Target, a DUF427 domain-containing protein from Actinomycetes: MKATVDGHVLAEAPDEETIVIEGNVYFPPSAVKHGLLSESDTEYVCPWKGHSQYFDATISGKRVSDVAWSYPDLLADAIEIVGQDFSGYIAFSPRVDVGRG

Starting design, a 93-residue minibinder: QSALSAFLRYVREHGEGLNIAQALMRFVRKEGKLKNVSKRDLEVFVRLFWGWNPDERAREEFARELLEATDDEEARNYFEEVIERYFEEGPEE

Predicted complex (target, then binder):
Amino acid sequence: MKATVDGHVLAEAPDEETIVIEGNVYFPPSAVKHGLLSESDTEYVCPWKGHSQYFDATISGKRVSDVAWSYPDLLADAIEIVGQDFSGYIAFSPRVDVGRG
Amino acid sequence: QSALSAFLRYVREHGEGLNIAQALMRFVRKEGKLKNVSKRDLEVFVRLFWGWNPDERAREEFARELLEATDDEEARNYFEEVIERYFEEGPEE
Repeated sequence: MKATVDGHVLAEAPDEETIVIEGNVYFPPSAVKHGLLSESDTEYVCPWKGHSQYFDATISGKRVSDVAWSYPDLLADAIEIVGQDFSGYIAFSPRVDVGRG
Repeated sequence: QSALSAFLRYVREHGEGLNIAQALMRFVRKEGKLKNVSKRDLEVFVRLFWGWNPDERAREEFARELLEATDDEEARNYFEEVIERYFEEGPEE
């Protein structure tokens, strides 16, 4: 599984290390190019997953807003619903090309 | 016990082999009338069902069944609002 924007790889992991939740592919934190991401001030609270953290990407010196998000502190309900703890996993906006790889 | 908590218990006891949307439909049908259902619980239920990307027929059936299972007038009114939004715009991120 690989997440790419404008030819830049933002994350890459074996498919079995990723999780699909609500149609979004979640990458483990170790698979993410964190040097390309920075935390944004965007606020969103999911009713069942909890507080989200959004990220901007810097691609060729240009900042692209809110291309990714994570749930750093999942609500207990979310862990039970999904069947595993994906706290800190990174998912990407549809503007990012996510494909099997 | 909230409706959401009751659903999560149902999944633990009867959810093996089912995806979340299948489990949710079966739970609603089993209950007949949801107990202690809040506006938040309804939004979570709709979000979970839509998030497993069922076809339009399944979404219509679920919306109908959930509405029939919801007796509280305020909850029913909120639910109709949420459902209309989801059919027009689709689920959010």

The site centred on a target loop carrying Y44, C46, P47, W48 and K49. It also took in a helix bearing D77, E80 and I81, the stretch from I21 to N24, and the aromatic residues Y54, W69 and Y71. The binder started with helix 3 against the loop, helix 1 against the target helix, and its C-terminal tail at target W69. All structures and binding outcomes here were computed predictions, and none was measured in an assay. Each design was built on the best one so far, the working design, and compared with it.

The first design put G51N into binder helix 3, and predicted binding went down. The glycine had only grazed target E22 and G23. With asparagine there, the binder could not be placed reliably, so there were no new contacts to inspect. Glycine has no side chain, and one plausible reading was that the helix passed too close to the target to accommodate one.

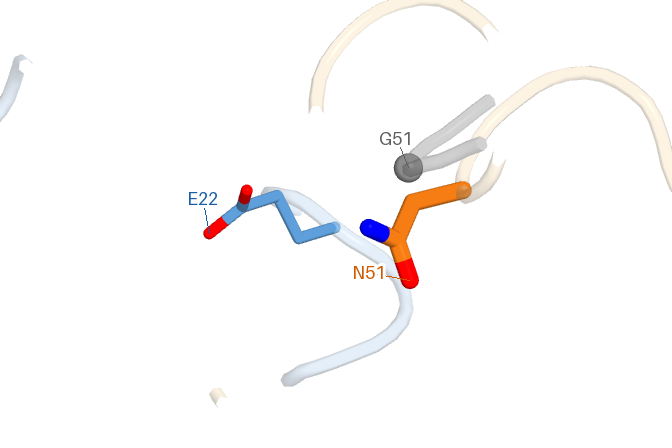
G51N near target E22, with the variant laid onto the earlier design's pose (old residue gray, new side chain orange, target residues blue). In every panel, a dashed line is a polar contact in that particular model; some don't hold up in repeat predictions, and the text doesn't count them.

Predicted affinity after L48E, also in helix 3, was reduced. Binder L48 had rested against target W48 and I81, a hydrophobic pair well suited to leucine. The glutamate variant gave no dependable pose, but the cost of pulling a carboxylate out of water and into that greasy spot was a likely cause. Leucine stayed.

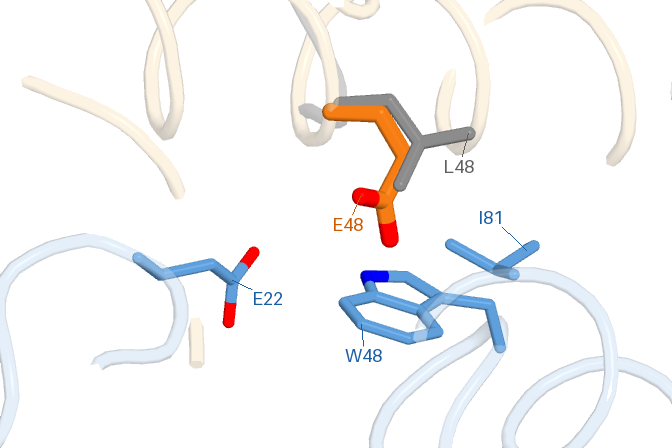
L48E overlaid on the earlier design's pose, with target E22, W48 and I81.

R40E, a charge reversal earlier in the same helix, presumably made the binder inferior to the working design, going by the prediction. Binder R40 had donated a hydrogen bond to the backbone of target P47. A charged glutamate cannot do that, and it may also have been repelled by the site's acidic residues. The variant's placement was too uncertain to check either idea.

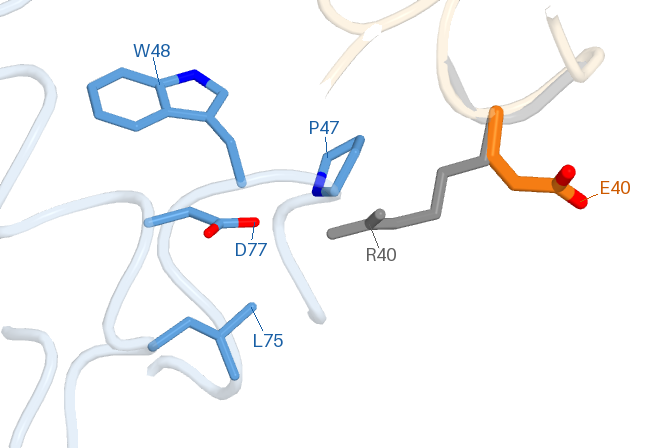
R40E superimposed on the earlier pose, with target P47, W48, L75 and D77.

Modelled binding after G51S was weaker. Serine was a smaller addition than asparagine where the binder skimmed target E22 and G23, yet again no trustworthy complex emerged. This suggested that even a short side chain was hard to fit, and the starting sequence remained the working design.

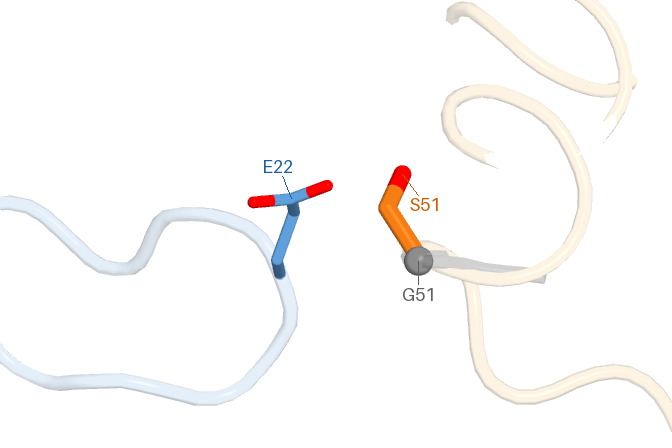
G51S placed on the earlier design's pose, beside target E22.

Predicted engagement of the target by the E92G variant intensified. This position lay in the binder's tail, and neither glutamate nor glycine held a steady contact with the target, so the contacts did not explain the gain. Glycine may have let the tail bend more easily, or shedding a negative charge may have helped near an acidic site. E92G was carried forward.

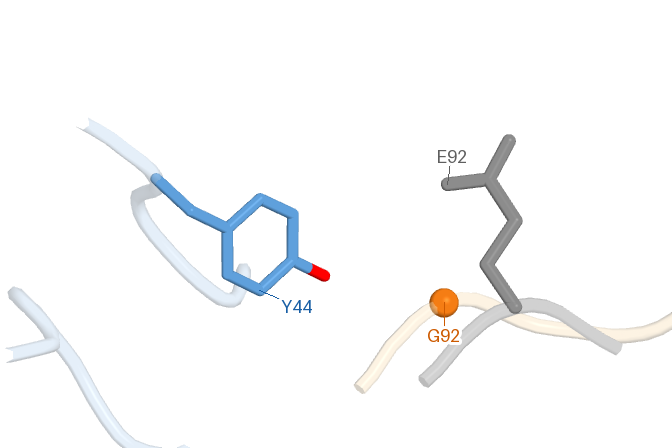
E92G in the binder's tail, shown with target Y44.

With R40Y on that new background, computed binding went down. In the working design, binder R40 both hydrogen-bonded to the backbone of target P47 and formed a salt bridge with target D77. Tyrosine preserved the hydrogen bond but had no charge to offer D77. Taken with R40E, this pointed to the positive charge as a useful part of arginine, which was retained.

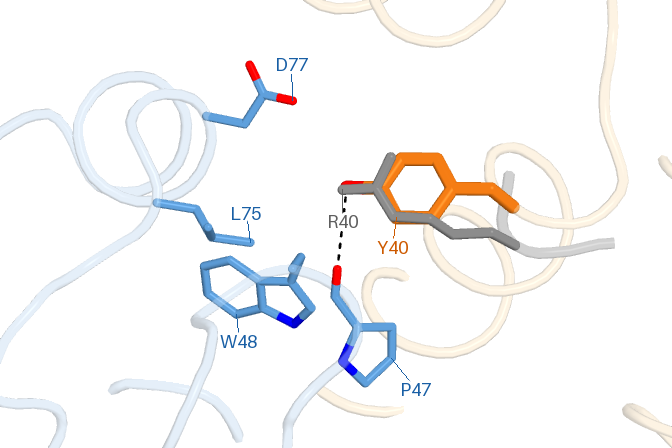
R40Y with target P47, W48, L75 and D77.

Expected affinity after the paired helix 1 mutations L8K and R12K was sharply reduced. Binder L8 had leaned on target E80 and I81, while binder R12 made a salt bridge with E80. The double mutant had no reliable pose. L8K put a charge into a hydrophobic contact, and R12K kept its charge but gave up arginine's broad guanidinium group. Either or both could have been responsible, and neither was kept.

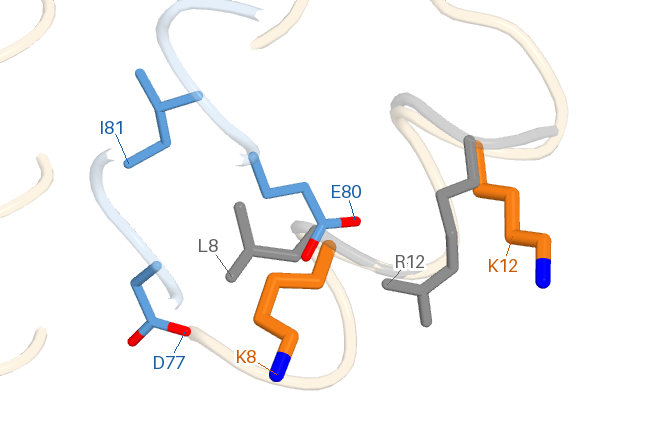
L8K and R12K laid onto the earlier pose, with target D77, E80 and I81.

R47Y, in helix 3, was predicted to make the binder far inferior to the working design. Binder R47 had formed a salt bridge with target E22, hydrogen-bonded to Y44 and lain against P47 and W48, although it also sat near the like charge of target K49. Tyrosine removed that charge, but the complex could no longer be modelled with confidence. Perhaps its long, rigid side chain could not fit while reaching the same polar partners.

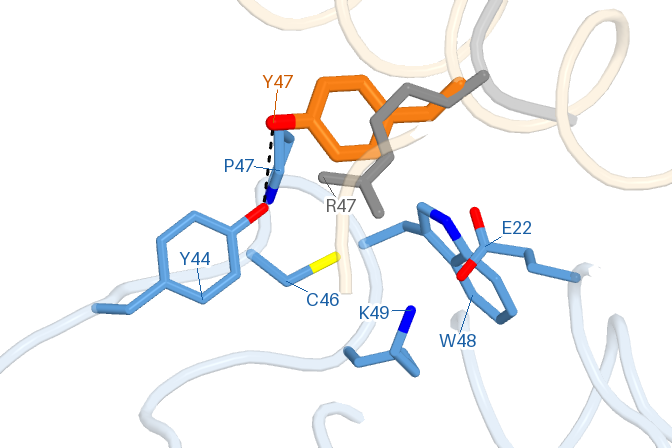
R47Y among target E22, Y44, C46, P47, W48 and K49.

Predicted binding after L48F was much weaker. Phenylalanine kept binder position 48 hydrophobic, yet leucine's packing against target W48 and I81 gave way to an unresolved binding mode. Alongside L48E, this suggested that the spot selected for shape as well as hydrophobicity, with a flat ring a poor substitute for a branched aliphatic chain. The working design still carried only E92G.

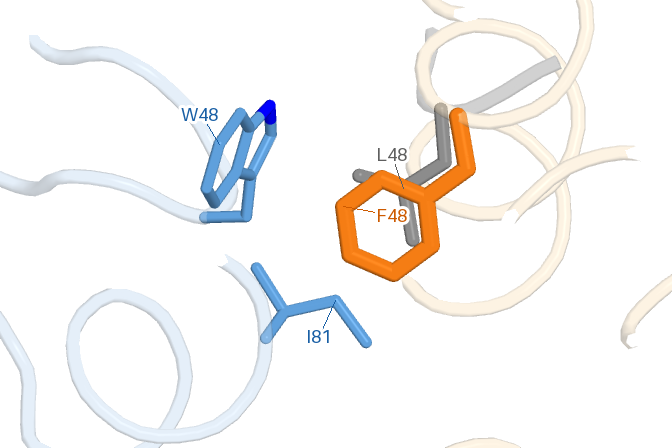
Binder L48F with target W48 and I81.

With E93V at the binder's last residue, modelled engagement intensified. The glutamate had touched target Y54 and W69 and hydrogen-bonded to Y54, with backbone hydrogen bonds to target K49 and Y71. Valine lost the hydrogen bond to Y54, kept the rest and added packing against target Y44. A compact nonpolar group apparently suited this aromatic patch better than a carboxylate did, and E93V joined the working design.

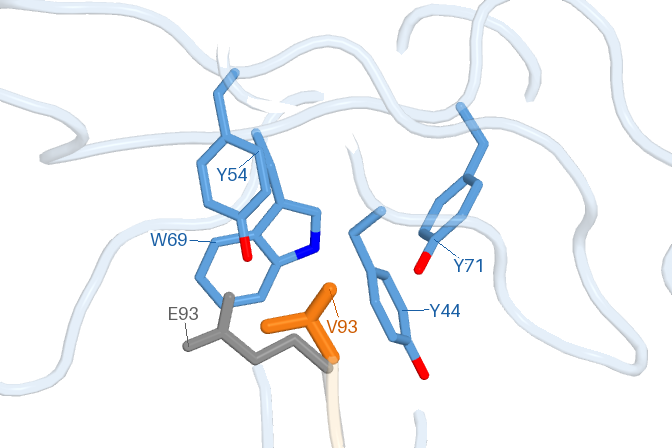
E93V with target Y44, Y54, W69 and Y71.

Next came R47H on the binder, and predicted binding went up. Histidine replaced arginine's salt bridge to target E22 with a hydrogen bond, while keeping the bond to target Y44 and the packing against C46, P47 and W48. The like-charge pairing with target K49 disappeared, and binder P91 gained a backbone hydrogen bond to Y44.

Histidine is mostly neutral at physiological pH, so it plausibly eased repulsion. Neutrality alone could not be the explanation, given how tyrosine had fared. The smaller ring, with nitrogens able to donate or accept hydrogen bonds, probably mattered too. R47H was kept.

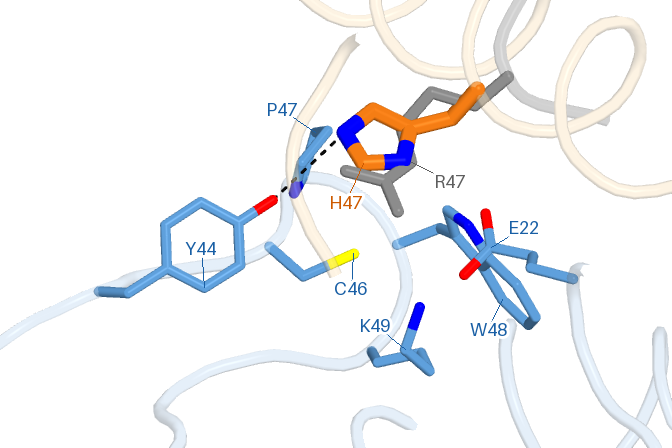
R47H among target E22, Y44, C46, P47, W48 and K49.

Computed affinity after V93P improved. Like valine, proline sat against target Y44 and W69 and had a backbone hydrogen bond to target Y71, but the backbone bond to K49 was exchanged for one to Y44. Binder G92 also took over from P91 in bonding to Y44. Proline restricts its own backbone, so it may have steadied the tail while still offering the aromatic patch a nonpolar surface. This became the working design.

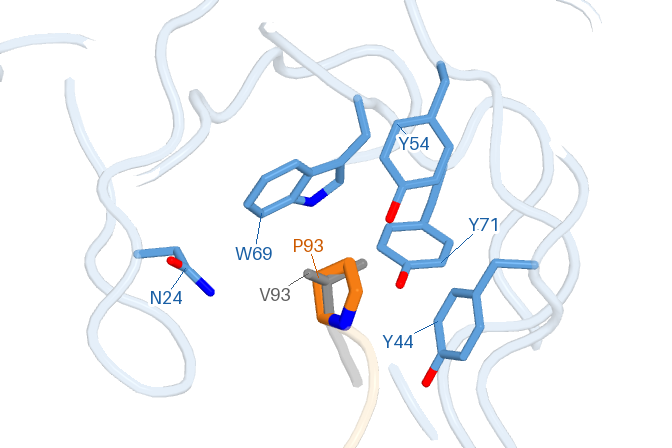
V93P with target N24, Y44, Y54, W69 and Y71.

V11L in helix 1 and F79L in helix 5, made together, were predicted to leave the binder superior to the working design. Neither position made a lasting contact with the target before or after, so the interface offered no direct explanation. A change in how the binder's own helices packed was one possibility. Both mutations were carried forward, with no way to divide the credit.

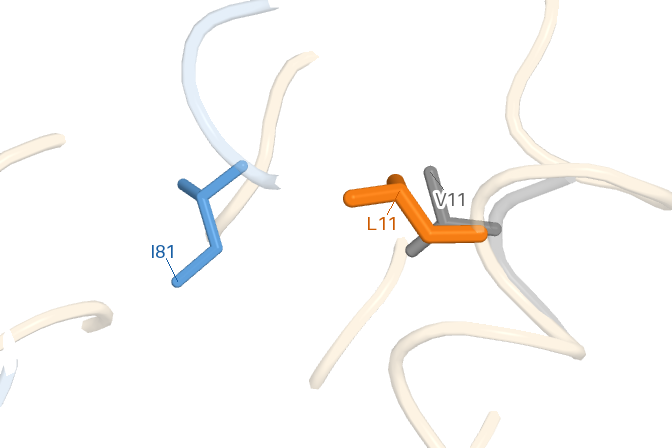
V11L in binder helix 1, shown with target I81.

Binding after E43W, in helix 3, was predicted to be much weaker. Binder E43 had touched target P47, and tryptophan reached both C46 and P47. Binder L8, R12 and I20 even gained packing against target D77, E80 and I81, respectively. However, L8 lost E80, and binder H47 lost its hydrogen bond to target Y44 and its contact with C46. The large ring seemed to have shifted the binder at the expense of more valuable interactions, and the mutation was dropped.

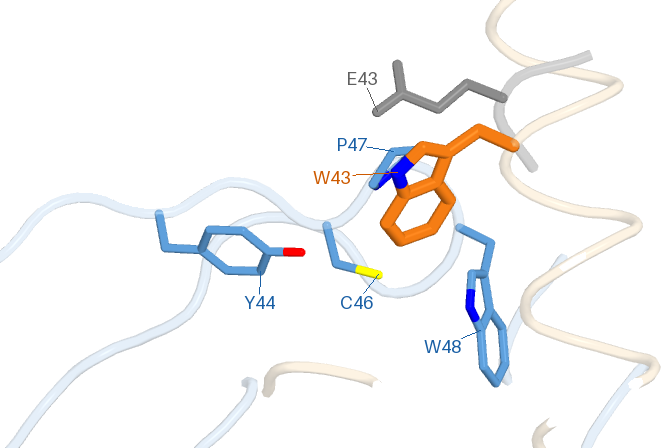
E43W with target Y44, C46, P47 and W48.

Modelled engagement by the L48W variant waned. The binder's new tryptophan still met target W48 and I81, as leucine had. Elsewhere, binder I20 picked up target I81 and binder P93 picked up target Y54, but binder L8 came away from target E80 and I81. The extra bulk may have levered helix 1 off its contacts, which would fit the poor showing of phenylalanine. Leucine again stayed.

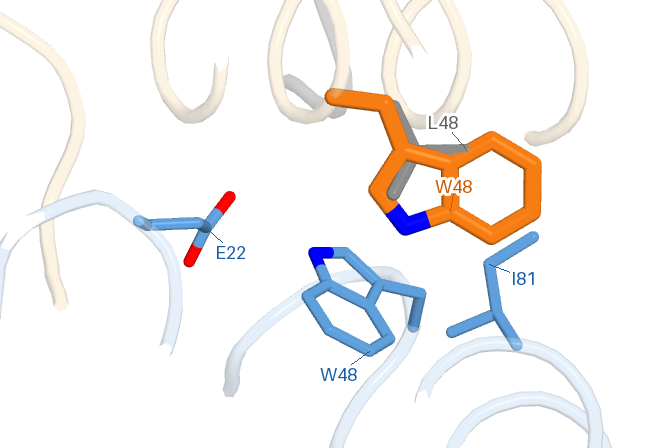
Binder L48W with target E22, W48 and I81.

G51K on the binder sent predicted binding far down. Lysine lay against target E22, which glycine had only brushed. Meanwhile binder H47 lost its hydrogen bond to target Y44 and its packing against C46, and binder W52 lost target I21. A positive charge beside a glutamate might look attractive, but no salt bridge appeared, and the long side chain probably pushed helix 3 out of position.

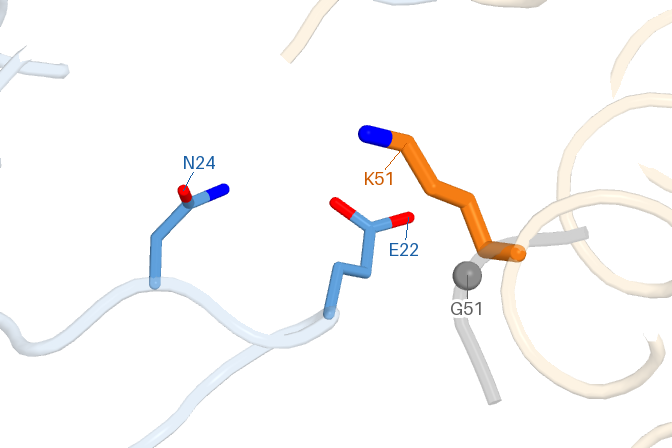
G51K with target E22 and N24.

Expected affinity after G51S, this time made on the updated working design, was reduced. Serine went beyond glycine's light touch, packing against target E22 and hydrogen-bonding to it. However, binder W52 lost target I21, and binder G92 lost its backbone hydrogen bond to target Y44. The new bond apparently did not repay the disturbance, consistent with a shortage of room at this position. Glycine was retained.

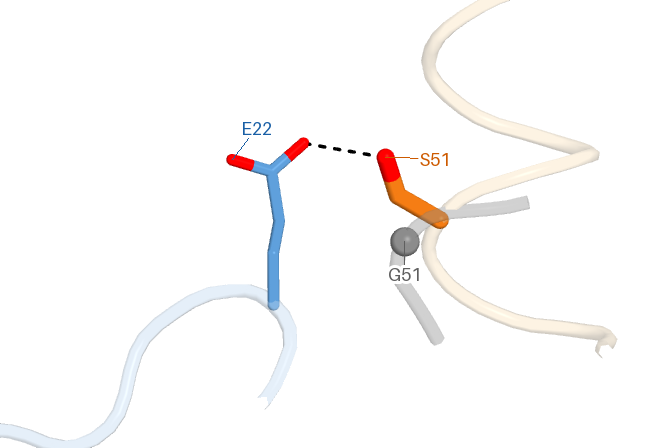
G51S beside target E22.

The best design overall was the one produced by the V11L and F79L step. It carried V11L, R47H, F79L, E92G and E93P (reached by way of valine). Its interface was modelled with confidence, and its predicted binding was far better than that of the start.

Final design: QSALSAFLRYLREHGEGLNIAQALMRFVRKEGKLKNVSKRDLEVFVHLFWGWNPDERAREEFARELLEATDDEEARNYLEEVIERYFEEGPGP

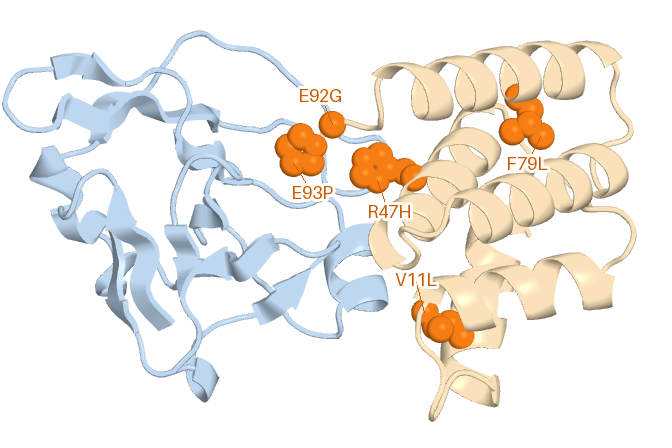
The whole final complex, with the target pale blue, the binder pale orange and the side chains that differ from the start as orange spheres.

For this target, the predictions favored a binder whose helix 3 fitted closely against the loop around target P47 and W48. Binder position 47 did best as histidine, compact and mostly neutral, with final hydrogen bonds to target E22, Y44 and W48. Position 48 preferred leucine against target W48 and I81, position 40 preferred arginine reaching target D77 and the P47 backbone, and position 51 preferred glycine. Binder E43, V44 and W52 completed that face, although the last two were never varied.

On the flanks, the predictions favored keeping binder L8 and R12 together against target E80 and I81, and ending the tail with glycine and a small nonpolar residue, best of all proline, against target Y44 and W69. The leucines at binder positions 11 and 79 helped as a pair without steady target contact. The changes to avoid, by the same predictions, were a side chain at 51, an acidic or aromatic residue at 48, tyrosine at 47, tryptophan at 43, loss of the positive charge at 40, and paired lysines at 8 and 12.